Client: A lone tyrosine stands among the mostly small side chains at this site on the virion associated protein. How does the nanobody meet that surface?

Target sequence: MLGIVQKTATEQLDYDIDFARWMPDGDVLQGAGVAITPDDGTLASPAYEIDGTVVKVWLAGGTAGASYNVDVTVATAAGRIKETCFKIRVRSC

Starting nanobody: QLQLVESGGGLVQAGGSMRLSCAASRNYVILLMGWHRQAPGKQRELVAKIIRLTTDYADSVKGRFTISRDNTKNTVYLQMNSLKVEDTAVYYCAAQISLVRPAYWGQGTQVTVSS

Here is the predicted structure of the unmutated complex.
Amino acid sequence: MLGIVQKTATEQLDYDIDFARWMPDGDVLQGAGVAITPDDGTLASPAYEIDGTVVKVWLAGGTAGASYNVDVTVATAAGRIKETCFKIRVRSC
Amino acid sequence: QLQLVESGGGLVQAGGSMRLSCAASRNYVILLMGWHRQAPGKQRELVAKIIRLTTDYADSVKGRFTISRDNTKNTVYLQMNSLKVEDTAVYYCAAQISLVRPAYWGQGTQVTVSS
């Protein structure tokens, strides 16, 4: 769990979330979704990657001075759904 | 906001094929995309859904319909083969960022299969 992270508005950065503690042996990640709140049209997730139990979420943009909740939802082959969230603060530099 | 734009519907003879497309807004990471349909006088029903490469189909369309997804374009497709008159319906694209949140829906596209 990432808790609270930071970026500038111009940075495009990756943030890793490891689901290993939650996933029993033999289960695998199938996919992910990323919801950003508030949706002010500036912070976006242009891409994600899955490597084993790790979801890498890319975040771009954001309004300097604003904070956002990033909710990451994953689905597994065994039918499990896990949601986790972190906060991102967009700073001017 | 997440928006869904459907295309590809129309009139086709029984036994024919048709491909539907649905483009979602870029820069959204969407967990689940799919197609639903609503025939006249019936409730909306799931046709097919896809997460990444994992697909699920209604029994009535298995072996005839294929769902696929191009995540670089945030686009989902429905290839419909061996169409039957009972496939006549309005087809709706659906997207869920999270399975615990409401789905986003397209406007719907009419598919009419004539005998």

Consultant: That is target Y48, numbering each chain sequentially rather than by an antibody scheme. The site consists mainly of strands, with some neighboring loop residues, and all three of the nanobody's binding loops, the CDRs, reach it. Every structure and outcome here is a computed prediction, untested by experiment. Each variant is built on and compared with the best design so far, the reference.

Client: What does V29N do in CDR1?

Consultant: Predicted affinity decreases sharply. Binder V29 nestles against target G33, V34, S45 and Y48, and its backbone hydrogen bonds to that of V34. With asparagine, the nanobody has no reliable placement, probably because a polar amide is costly to bury there.

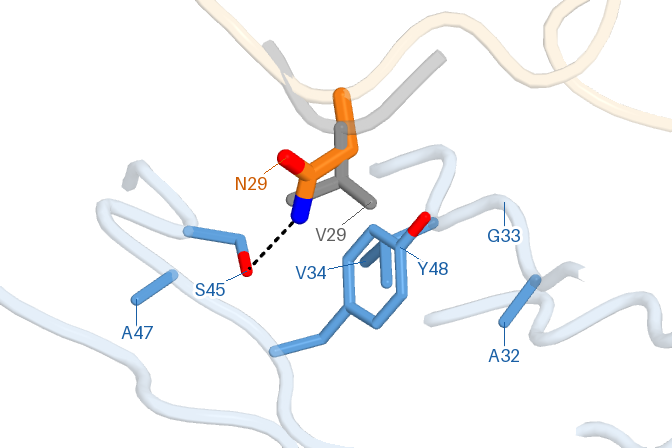
V29N near target G33, V34, S45 and Y48, with the old side chain gray, the new one orange and target residues blue. In every panel, a dashed line is a polar contact in that particular model; the text follows the consensus of the predictions, so the two can differ.

Client: And R101S, in CDR3?

Consultant: It underperforms in silico by a wide margin. The arginine forms a salt bridge with target D71. Serine has neither its charge nor its reach, which may be why no convincing complex emerges.

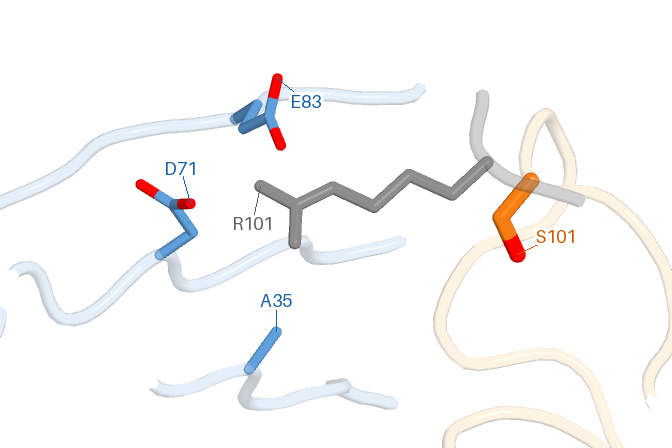
R101S beside target A35, D71 and E83.

Client: How does L31Q fare in CDR1?

Consultant: The modelled interface deteriorates badly. The leucine lies against target G31, A32 and T73, whereas the glutamine variant cannot be placed with confidence. These small residues seem to offer a surface best covered by hydrocarbon.

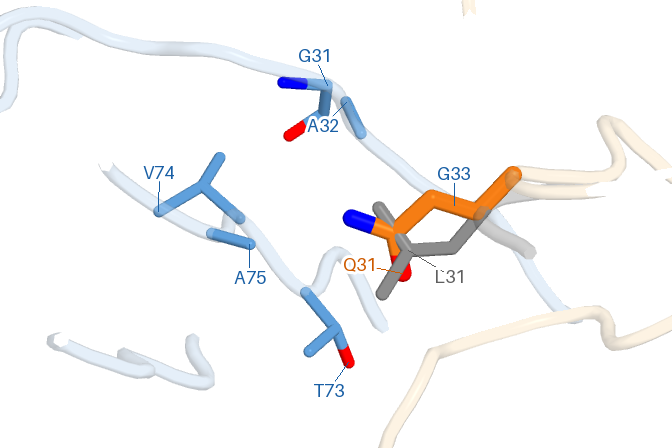
L31Q with target G31, A32 and T73.

Client: What about the shorter amide, L31N?

Consultant: That is also computed to be strongly unfavorable. Asparagine is close to leucine in shape, yet no dependable contact with target G31, A32 or T73 remains. This suggests that polarity is the problem.

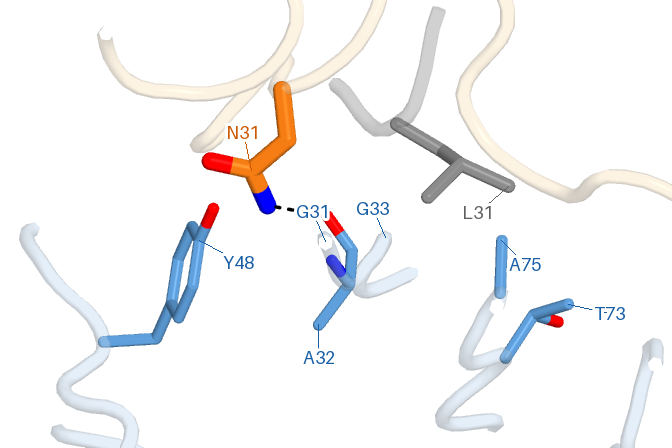
L31N near target G31, A32 and T73.

Client: What happens with I97P in CDR3?

Consultant: Predicted affinity decreases steeply. The isoleucine rests on target V34 and A35, and with proline the binding mode is unresolved. Proline offers less reach and also restricts the backbone, so either packing or loop shape could suffer.

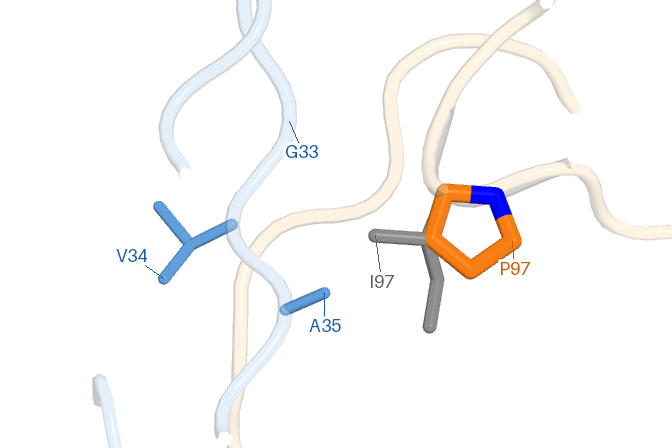
I97P alongside target G33, V34 and A35.

Client: And L99F, in the same loop?

Consultant: This variant underperforms in silico, though less severely than the earlier ones. Leucine makes a hydrophobic contact with target I81, while the phenylalanine variant's position is uncertain. The ring is hydrophobic too, so its size or flatness may be at fault.

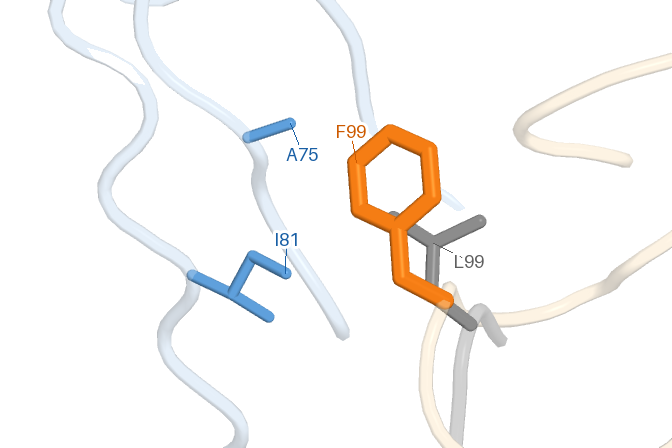
L99F near target A75 and I81.

Client: How does CDR2 respond to I51T?

Consultant: The modelled interface deteriorates greatly. Binder I51 sits against target Q30 and A75, and threonine yields no trustworthy arrangement. It keeps the branching but is smaller and more polar, which plausibly weakens that packing.

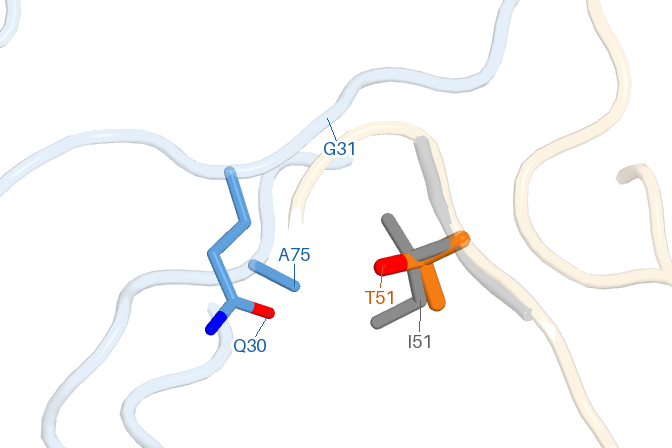
I51T laid onto the earlier design's pose, with target Q30, G31 and A75.

Client: What does I30Y do in CDR1?

Consultant: It is computed to be highly unfavorable. The isoleucine only grazes target A32 and G33, so lost contacts hardly explain why the variant has no clear docking position. Tyrosine may crowd the interface or distort the loop.

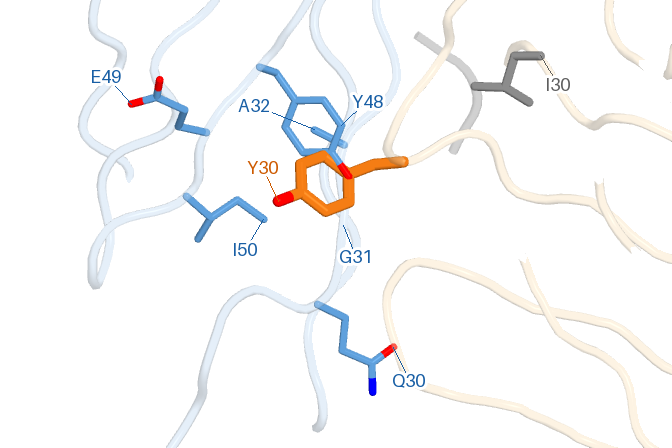
I30Y overlaid on the earlier design's pose, near target G31, A32 and Y48.

Client: Back in CDR3, what about I97D?

Consultant: There is a large decrease in predicted affinity. Isoleucine's contact with target V34 and A35 gives way to an ill-defined complex. Burying a charge there is likely costly, and both aspartate and proline remove a long, branched hydrophobic side chain.

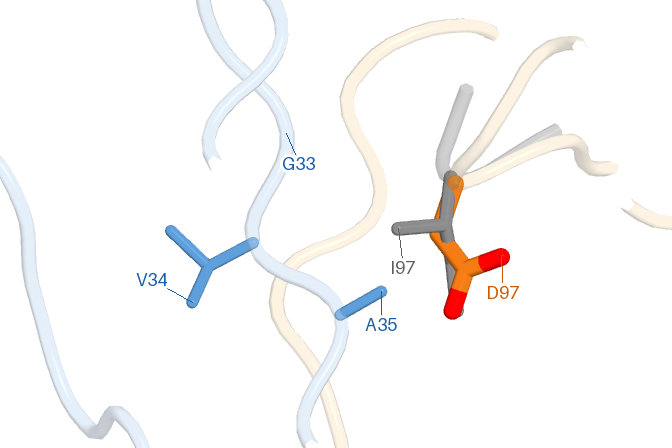
I97D superimposed on the earlier design's pose, beside target G33, V34 and A35.

Client: How does V29L compare with the reference?

Consultant: It underperforms heavily in silico. Valine's fit among target G33, V34, S45 and Y48 has no reliable counterpart with leucine. Hydrophobicity alone seems insufficient: leucine is longer and branches farther from the backbone.

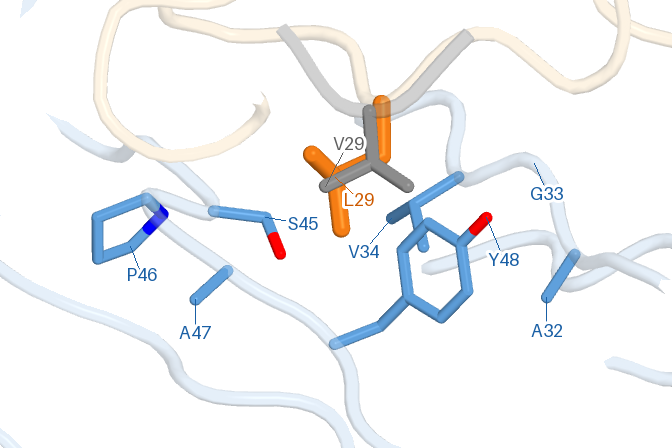
V29L among target G33, V34, S45 and Y48.

Client: And L31W?

Consultant: The modelled interface deteriorates severely, so the starting design remains the reference. Leucine fits against target G31, A32 and T73, but the tryptophan variant finds no settled position. Its double ring is probably too bulky for so close an approach.

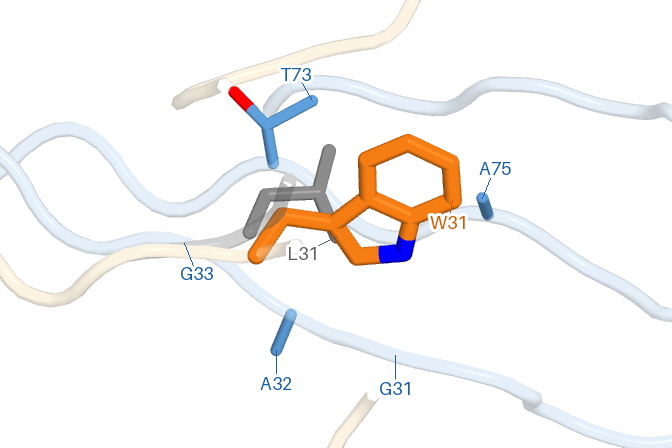
L31W beside target G31, A32 and T73.

Client: What comes of R52G in CDR2?

Consultant: Predicted affinity increases, and this variant becomes the reference. Arginine leans on target Q30, whereas glycine just brushes Q30 and G31. Binder L31 also loses contact with target G31, and binder S98 loses its hydrogen bond to target T73. These losses do not explain the gain. Perhaps glycine relaxes the loop or removes awkward bulk.

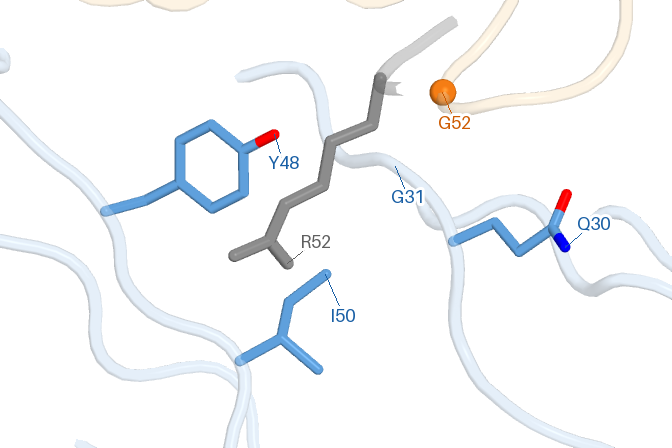
R52G with target Q30, G31, Y48 and I50.

Client: What about V100S in CDR3?

Consultant: It outperforms the reference in silico and is carried forward with R52G. Valine scarcely reaches target E83, but serine hydrogen bonds to it, and a hydroxyl is plausibly a better neighbor for that acidic residue. In CDR2, binder L53 also comes to rest against target Q30.

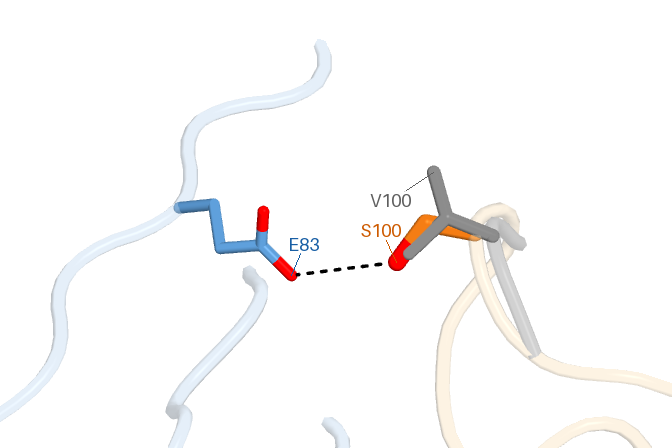
V100S next to target E83.

Client: How does V29I fare on that background?

Consultant: Predicted affinity is essentially unchanged, and the reference keeps valine. Both residues contact target G33, V34, S45, A47 and Y48 and make the backbone hydrogen bond to V34. Both branch at the beta carbon, unlike leucine or asparagine, which may suit the space and the extended backbone typical of such pairing.

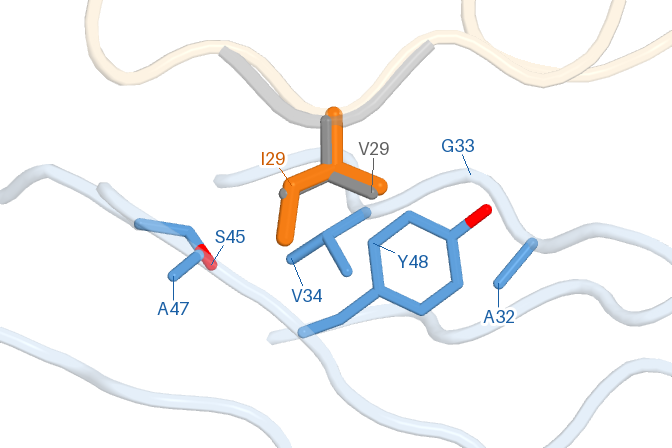
V29I among target G33, V34, S45, A47 and Y48.

Client: And V29Y?

Consultant: That edit is computed to be very unfavorable. Valine's close fit and its backbone bond to target V34 give way to a complex too uncertain to interpret. A large aromatic ring probably overfills the space beside target Y48.

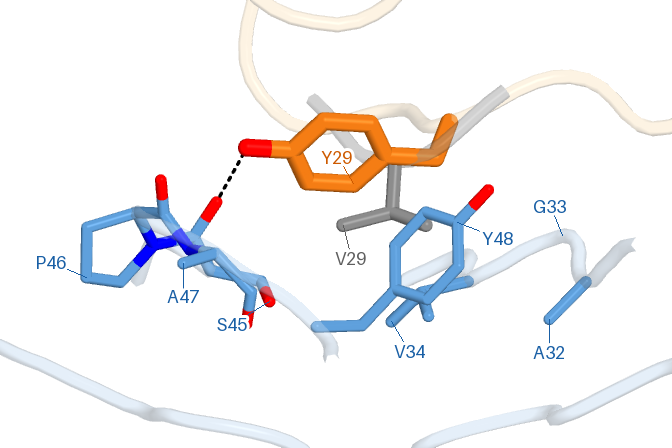
V29Y near target V34, S45, A47 and Y48.

Client: What does L31F do?

Consultant: Predicted affinity decreases greatly. In the reference, leucine touches target A32 and T73, while phenylalanine leaves the nanobody without a credible placement. Taken with the tryptophan and amide variants, this suggests a need for a nonpolar side chain without aromatic bulk.

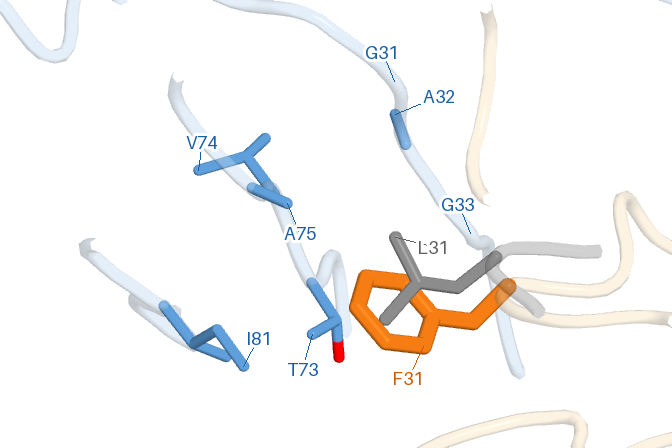
L31F beside target A32, T73 and A75.

Client: How about S98T in CDR3?

Consultant: The modelled interface improves, and the edit is kept. Serine only skims target T73 and E83, whereas threonine settles against G33, D71 and T73. Its extra methyl group probably fills a small gap while the hydroxyl is retained. Binder R101 also gains contact with target A35.

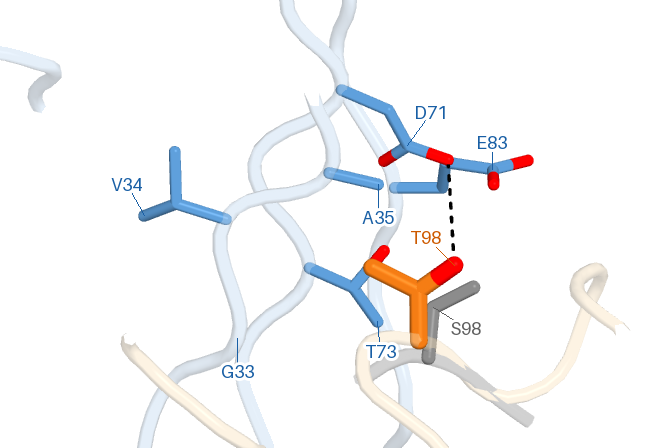
S98T with target G33, D71, T73 and E83.

Client: Which design comes out best overall?

Consultant: The one carrying R52G, S98T and V100S. It far outperforms the start in silico, although confidence in its predicted interface is only moderate.

Its sequence is: QLQLVESGGGLVQAGGSMRLSCAASRNYVILLMGWHRQAPGKQRELVAKIIGLTTDYADSVKGRFTISRDNTKNTVYLQMNSLKVEDTAVYYCAAQITLSRPAYWGQGTQVTVSS

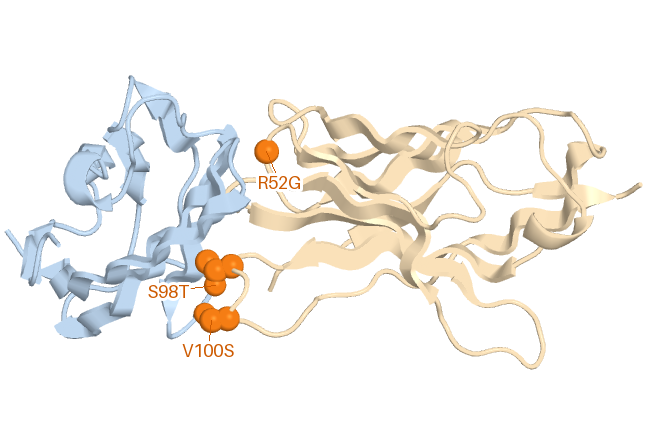
The whole final complex, with the target pale blue, the binder pale orange and the side chains that differ from the start as orange spheres.

Client: So what does this target want from a binder?

Consultant: The predictions favor closely fitted aliphatic side chains over the target's strands. Binder position 29 suits valine or isoleucine, tucked beside target Y48 with its backbone bonded to target V34. Binder L31 covers target A32 and T73, binder I97 meets target V34 and A35, and binder L99 meets target I81. Small residues are favored nearby on the binder: glycine at 52, threonine at 98 against target G33, D71 and T73, and serine at 100 bonding to target E83.

Polar contacts complete the modelled interface. Binder N27 bonds to target S45 through the backbone, binder Y28 to target D39, and binder L53 and T54 to target Q30, though no variant tests these. In the starting design, arginine is favored over serine at 101 and isoleucine over threonine at 51, but their roles shift. In the final model, binder R101 touches target A35 and hydrogen bonds to T37 instead of pairing with D71, and binder I51 is no longer a main contact.

The predictions argue against the amides and aromatic rings tried at binder positions 29 and 31, leucine at 29, tyrosine at 30, proline or aspartate at 97, and phenylalanine at 99. On this surface, a side chain's shape appears to matter as well as its hydrophobicity.